# Pairing a minibinder with a sheet edge on ApbE

The exposed edge of a β-sheet poses a chemical problem: its backbone hydrogen-bonding groups are already served by water, and the side chains around it mix greasy surfaces with charges of both signs. A binder has to suit all of these at once. Here the target is the bacterial thiamine biosynthesis protein ApbE, and the binder is a 78-residue miniprotein.

Target sequence: MSKKSRKDPLSYCKRTYRQWIDPTGLLGFEVKIRETDLHIQAPRDIAELSSLSAHTKLMPLRYMQGLARHLVIQYRSHLEGYIASHPKFLTSFAPLPADPLAPSLVKEMLKAGQTAGVGPMAAVAGAIAEFVGRDLLAAGAAEIIVENGGDIFLSRVNPCTISIFAGSSPLSDCLGVRLAAGAQGVCTSSGTVGHSISFGRADAVTVVARSTALADAAATRLGNAVKVEADIAGALELAKAIPGLNGAVIVMGSRFGAWGDVELVRLD

Starting binder: SDLKATLPSDDDVVLDLEEKGRHLRLRSSGPLLFSLEFFESVMAQVADAYPNGASAAEREALGREIARQIEDFTRANA

Modelled complex:
């Protein structure tokens, strides 16, 4: 079967994906549970101090894949249960109040939405990536990359580069962001690419933050603010007002802007 | 061996020139704006300076000039 329309991000994603994800020391696998589709890069070898069984020592990647699958099922169940008893959580475009009785994933989404000024579902892809990623680190992975669409939680021991995928923009495949070592989120929202719900027209809004849920929510907030290239500066002023962001990059057409602590990389 | 220049708002432009001269690190309190053509011009200036053994003083001067260009472009396009 042929791919979808001219806006088929899979063609661009495959090239960009290969450039920014160096598989040295990591092996990739997918976990797909209904609408949740994660690509995970995890170490081939898992530290024995985090494992209690000889079977786990013999098949550490399969252990991580099984654990990741279990975690996705669990976090989806928490989310679906909360939505069933709180229908506004699914549909709100505006922040909702904190709920001390909510599951941890939902609490983080509510917090990210309040901080960024958007509905909590704007944080869903980032939050799932972050919670799965942190649990895999806790299970013994020395490094991890969890990609949920354009939303990435990662923890690397060396700096690494993430390509900014901006669809048909001439800046797509030309511009990347280098990230320091350690755990962080890098989330990209698009008004012109992918399945993300955005009211703006930016080709890419990329946000870096320690919280991946917050980075995801903030990318949506900034993306909603960009209808034309002249809006880029104003949207970056919004980023400045959102506590907890490390930096942001907004791409539209052949223009981009940046704010915060951002290391731009010329790709190629 | 980064190049660093301070913008009037205490922001920094840092050029990461370790091996390839392909990085531009920004530490800004406000928006900084680029076109593709302007970004390519900035990166070309960096690439031309480093294969020929620029001194520390020449690197600092280049950093200041690039920071000024970025500030001017941003002001003209904000």
């Amino acid at each position: 079967m042929s791919k979808k329309s001219r806006k088929d991000p899979l063609s661009y994603c495959k090239r960009t994906y290969r450039q920014w994800i160096d598989p040295t020391g990591l092996l990739g696998f997918e976990v797909k549970i209904r609408e949740t589709d994660l690509h995970i890069q995890a170490p081939r070898d898992i530290a024995e101090l985090s494992s209690l069984s000889a079977h786990t020592k013999l098949m550490p990647l399969r252990y991580m894949q099984g654990l990741a699958r279990h975690l996705v099922i669990q976090y989806r169940s928490h989310l679906e249960g909360y939505i069933a008893s709180h229908p506004k959580f699914l549909t709100s475009f505006a922040p909702l109040p904190a709920d001390p009785l909510a599951p941890s994933l939902v609490k983080e989404m509510l917090k990210a939405g309040q901080t960024a000024g958007v509905g909590p579902m704007a944080a869903v892809a980032g939050a799932i990536a972050e919670f799965v990623g942190r649990d895999l680190l806790a299970a013994g992975a020395a490094e991890i990359i969890v990609e949920n669409g354009g939303d990435i939680f990662l923890s690397r021991v060396n700096p690494c580069t993430i390509s900014i995928f901006a669809g048909s923009s001439p800046l797509s495949d030309c511009l990347g962001v280098r990230l320091a070592a350690g755990a962080q989120g890098v989330c990209t929202s698009s008004g012109t690419v992918g399945h993300s719900i955005s009211f703006g027209r930016a080709d890419a809004v990329t946000v870096v933050a320690r919280s991946t849920a917050l980075a995801d929510a903030a990318a949506t907030r900034l993306g909603n603010a960009v209808k034309v290239e002249a809006d880029i500066a104003g949207a970056l002023e919004l980023a400045k007002a959102i506590p907890g962001l490390n930096g942001a990059v907004i791409v539209m057409g052949s223009r981009f802007g940046a704010w915060g602590d951002v290391e731009l990389v010329r790709l190629d | 061996s980064d190049l660093k220049a301070t913008l009037p708002s205490d922001d920094d432009v840092v050029l990461d020139l370790e091996e390839k001269g392909r990085h531009l690190r920004l530490r800004s309190s406000g928006p900084l704006l680029f076109s593709l053509e302007f970004f390519e011009s900035v990166m070309a200036q960096v690439a031309d300076a480093y294969p020929n053994g620029a001194s520390a003083a020449e690197r600092e001067a280049l950093g200041r000039e690039i920071a000024r260009q970025i500030e001017d472009f941003t002001r003209a396009n904000a």

Every structure and binding effect described here is computed, not measured. Each design mutates the best binder so far, called the template, and is compared with it. Residues numbered up to 78 are the binder's, and all higher numbers are the target's.

## The early loop, paired strands and helices

Q: Val14 sits in a binder loop with no steady target contact. Which is predicted to bind more strongly, V14N or the template?

A: Neither; their predicted binding is about equal, so the template stays. Asn14 also finds no lasting partner. The binder's Asp16 loses its salt bridge to the target's Arg178, but also moves away from the like charge of Glu263.

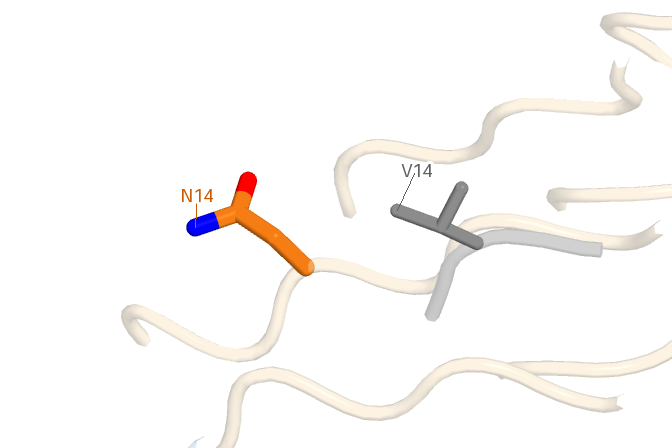
V14N, with the old binder overlaid on the new pose and no target residue near enough to draw; close-ups show old side chains in gray, new ones in orange and target residues in blue. The close-ups each come from a single predicted structure, whose polar contacts are dashed; some don't hold up in repeat predictions, and the text doesn't count them.

Q: In the binder's third strand, Leu32 pairs its backbone with Ala258, while Phe34 both pairs with and packs against Phe256. How is binding affected by L32V/F34H?

A: Negatively, in the prediction, and the pair is dropped. Both backbone pairings survive, and His34 still touches Phe256. A smaller, more polar ring may suit that hydrophobic neighbor less well, though this design cannot separate the two mutations.

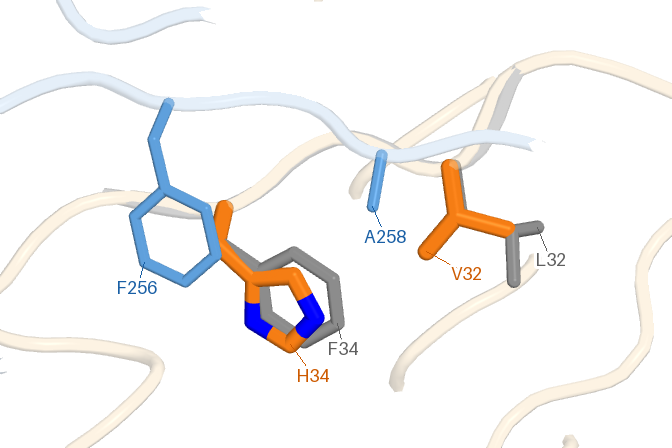
L32V/F34H beside the target's Phe256 and Ala258.

Q: Phe39, in the second helix, rests on Leu175, Phe256, Leu264 and Arg266. Asn77, in the third, hydrogen-bonds to Arg255. Should F39M/N77M go into affinity maturation?

A: It is optional; predicted binding hardly moves, and the template stands. Met39 keeps the old contacts except Leu264, and Met77 lies against Arg255 without the hydrogen bond. Flexible hydrophobic chains seem to be adequate substitutes.

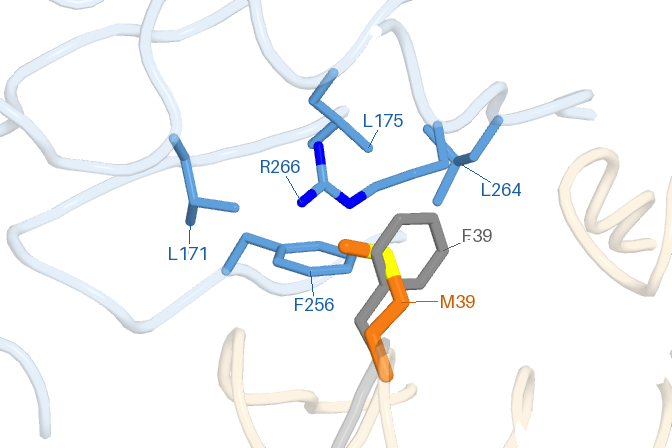
F39M among the target's Leu171, Leu175, Phe256, Leu264 and Arg266.

Q: Leu32 meets Ala258 through its backbone. Does L32F or the template rank higher?

A: They look equivalent in the model, so leucine stays. Phe32 keeps the pairing, and its ring adds no steady contact. New salt bridges elsewhere, from Glu18 to Arg178 and Arg27 to Asp261, accompany other losses and bring no net benefit.

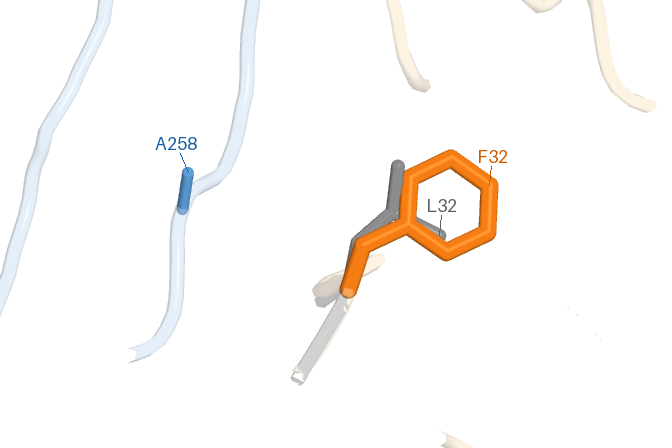
L32F next to the target's Ala258.

Q: Leu24, in the second strand, pairs its backbone with Leu264, and Phe73, in the third helix, only grazes Arg255. What does L24M/F73T do to binding?

A: Very little, by prediction, and it is not kept. Met24 preserves the pairing, while Thr73 has no steady contact. Neither original side chain was doing much at the interface, which probably explains the tolerance.

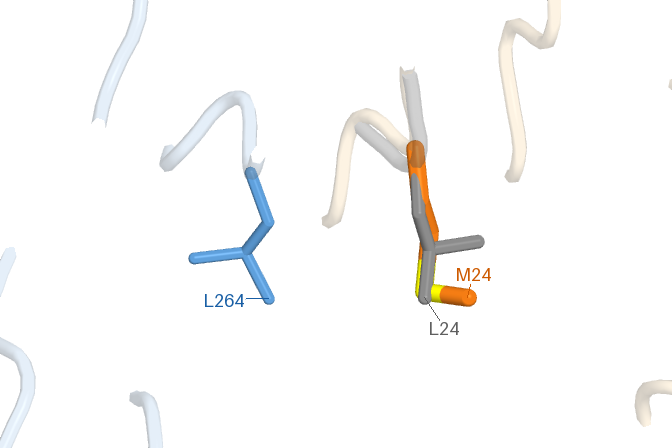
L24M next to the target's Leu264.

Q: Leu24 and Leu32 hold Leu264 and Ala258 by backbone hydrogen bonds. Is L24V/L32A worth carrying forward?

A: There is no need; computed binding seems unaffected. Both pairings persist with the shorter side chains. Since alanine serves at position 32, suspicion for the earlier L32V/F34H loss falls mainly on the histidine.

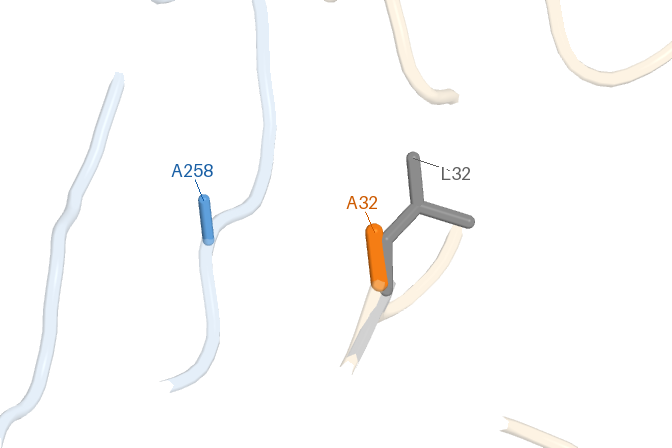
L32A next to the target's Ala258.

Q: In the second strand, Arg27 brushes Gly260 and Asp261, and Ser28 bonds to the Gly260 backbone through both its main chain and its hydroxyl. How does R27A/S28A rank against the template?

A: About level in predicted strength, so the template remains. Ala27 still skims the same residues. Ala28 keeps the main-chain pairing and gains packing and a backbone hydrogen bond with Trp259, perhaps offsetting the missing hydroxyl.

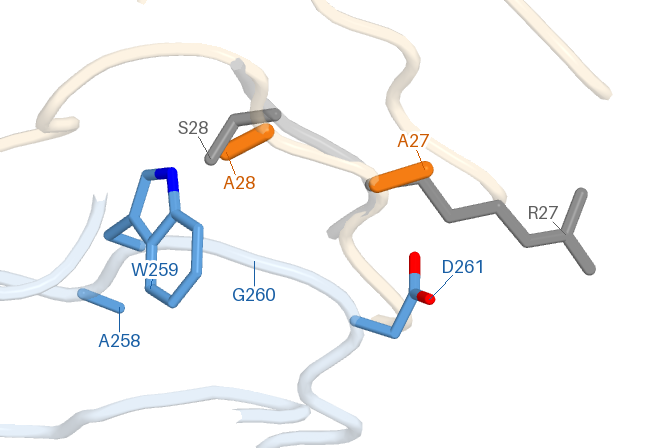
R27A/S28A along the target's Ala258, Trp259, Gly260 and Asp261.

Q: Phe34 pairs with the backbone of Phe256 and packs against it. How does binding respond to F34V?

A: Negatively, with a large predicted loss, so phenylalanine stays. Val34 retains the pairing and still touches Phe256, while the binder's Leu26 loses its packing on Leu264. Valine suits strands, but probably cannot fill the space a phenyl ring occupies. Together with the histidine result, this suggests a need for both bulk and hydrophobicity.

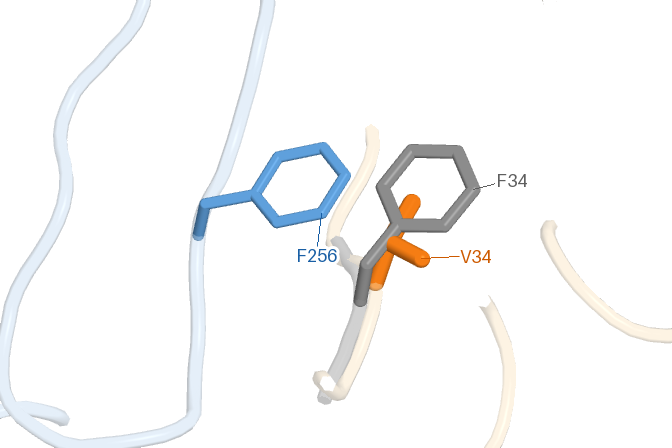
F34V against the target's Phe256.

Q: Arg27 lightly touches Gly260 and Asp261, and Phe39 packs on Leu175, Phe256, Leu264 and Arg266. Should R27Y/F39Y be adopted?

A: It is optional, with no expected change in binding, and is left out. Tyr27 rests on Asp261. Tyr39 keeps the hydrophobic contacts and hydrogen-bonds to the Arg266 backbone. That bond may merely repay the cost of taking a hydroxyl out of water.

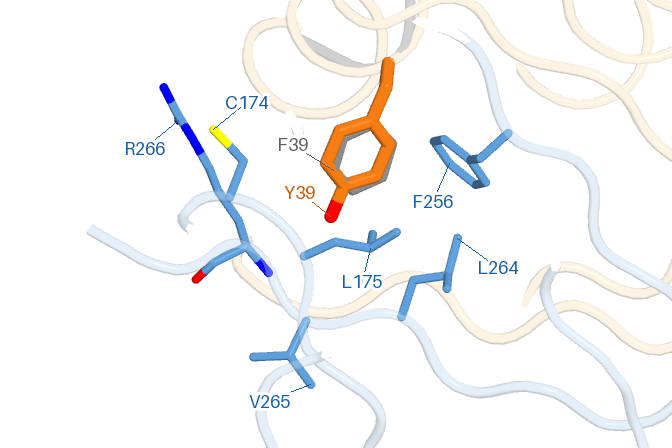
F39Y among the target's Cys174, Leu175, Phe256, Leu264, Val265 and Arg266.

## The turn between strands and the interface margins

Q: Ser29, in the loop between the paired strands, makes backbone hydrogen bonds with Lys240 and Trp259. Pro51, in the second helix, has no steady target contact. Which is predicted to bind more strongly, S29T/P51R or the template?

A: The variant comes out ahead in the model, and it becomes the template. Thr29 makes the same bonds and Arg51 stays clear of the target, so the contacts do not explain the gain. Threonine might restrain the turn, or replacing proline might relax the helix, but neither mutation can be credited alone.

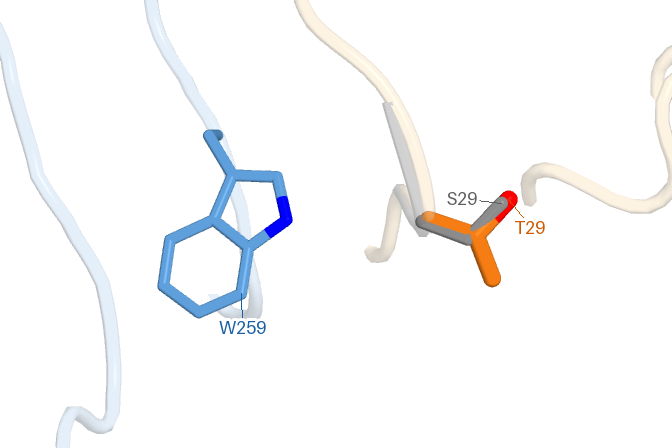
S29T beside the target's Trp259.

Q: Arg22, in the first helix, pairs its backbone with Arg266, and Thr29 makes backbone bonds with Lys240 and Trp259. How is binding affected by R22F/T29D?

A: Not appreciably, in the model, and the template is unchanged. Phe22 loses the pairing and only skims Leu264, Val265 and Arg266. Asp29 keeps the turn's bonds, as expected for interactions that use its main chain.

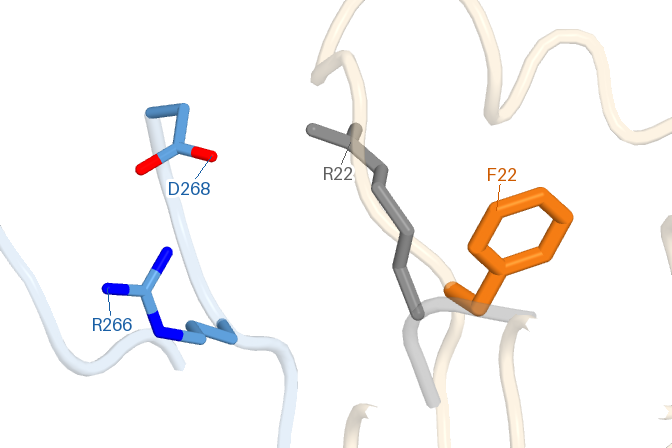
R22F near the target's Arg266 and Asp268.

Q: Leu17, in the first helix, has no lasting contact with the target. Should L17D go into affinity maturation?

A: Yes; it seems to boost predicted binding, and it joins the template. Asp17 makes no steady contact either, but its neighborhood shifts. The binder's Asp12 replaces Asp16 as the salt-bridge partner of Arg178, Leu15 packs on that arginine, and Asp16 no longer crowds Glu263. The benefit is probably indirect. Relief of the charge clash is unlikely to be the whole reason, since V14N also relieves it without a gain.

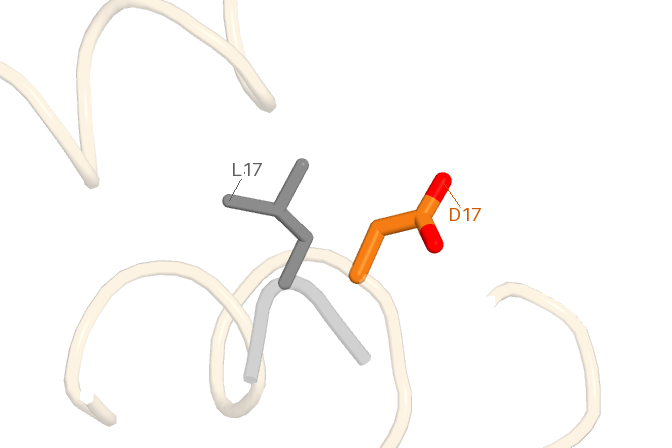
L17D, with the old binder overlaid on the new pose and no target residue near enough to draw.

## Side chains flanking the sheet

Q: In this template, Arg27 lies against Asp261. Where does R27E rank?

A: Level with the template in computed binding, so arginine stays. Glu27 still packs on Asp261 despite bringing a like charge close. Water may screen the repulsion, which fits the tolerance of alanine and tyrosine here.

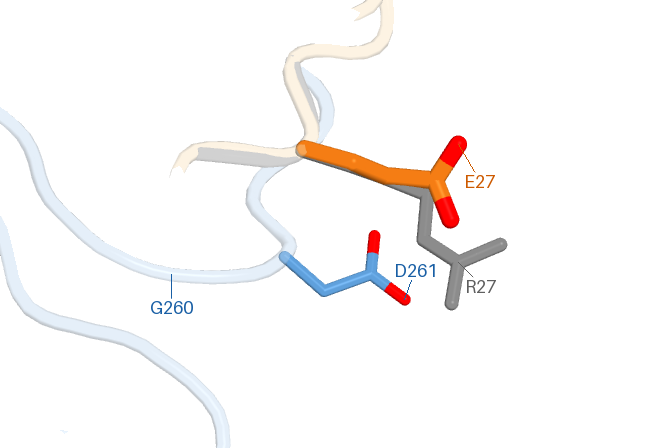
R27E beside the target's Gly260 and Asp261.

Q: Arg22 pairs with Arg266 and now forms a salt bridge with Asp268. Leu36, in the second helix, packs on Leu171 and pairs its backbone with Ser254. What does R22W/L36W do to binding?

A: Nothing notable is predicted, and it is set aside. Both backbone pairings hold. Trp22 trades the salt bridge for packing on Arg266, and Trp36 reaches beyond Leu171 to Cys174, Leu175, Phe256 and Arg266. The binder's Phe34, however, loses touch with Leu264, so gains and losses may cancel.

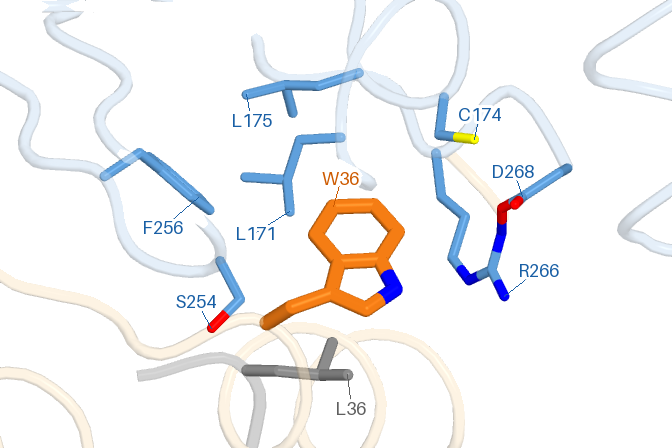
L36W among the target's Leu171, Cys174, Leu175, Ser254, Phe256, Arg266 and Asp268.

Q: Leu32 still meets Ala258 through its backbone. Does L32Y merit a place in the template?

A: It is optional; modelled binding looks unaffected, and leucine stays. Tyr32 keeps the pairing, packs on Ala258 and Trp259, and hydrogen-bonds to the Gly260 backbone. The contacts do not reveal why these additions bring no gain.

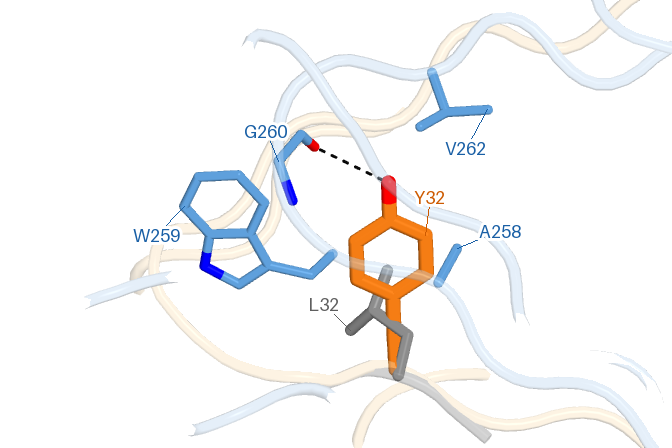
L32Y with the target's Ala258, Trp259, Gly260 and Val262.

## What the target wants from a binder

The best design carries L17D/S29T/P51R. It is predicted to bind far better than the starting binder, with a confidently modelled interface.

Final binder: SDLKATLPSDDDVVLDDEEKGRHLRLRSTGPLLFSLEFFESVMAQVADAYRNGASAAEREALGREIARQIEDFTRANA

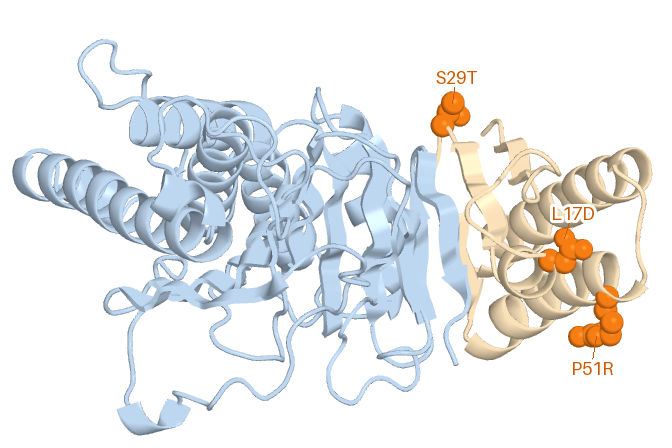
The final complex, with the target in pale blue, the binder in pale orange and side chains that differ from the start as orange spheres.

The predictions favor a binder that pairs backbone to backbone with the target: positions 24, 26 and 28 with Leu264, Val262 and Gly260, and positions 32, 34 and 36 with Ala258, Phe256 and Ser254. Side chains at 24, 27, 28 and 32 can vary, and enlarging residue 32 earns nothing.

Position 34 is the most demanding of those tested and favors a large hydrophobic ring against Phe256. Beside it, position 39 accepts phenylalanine, methionine or tyrosine, and position 36 leucine or tryptophan. Pro31 and Leu33 cover the target helix around Ala233, though neither is varied here.

At the margins, the predictions favor Thr29 together with Arg51, and Asp17 with a nearby loop that offers an acid to Arg178. They argue against a small or polar residue at position 34, and against assuming that an extra contact or salt bridge will improve predicted binding.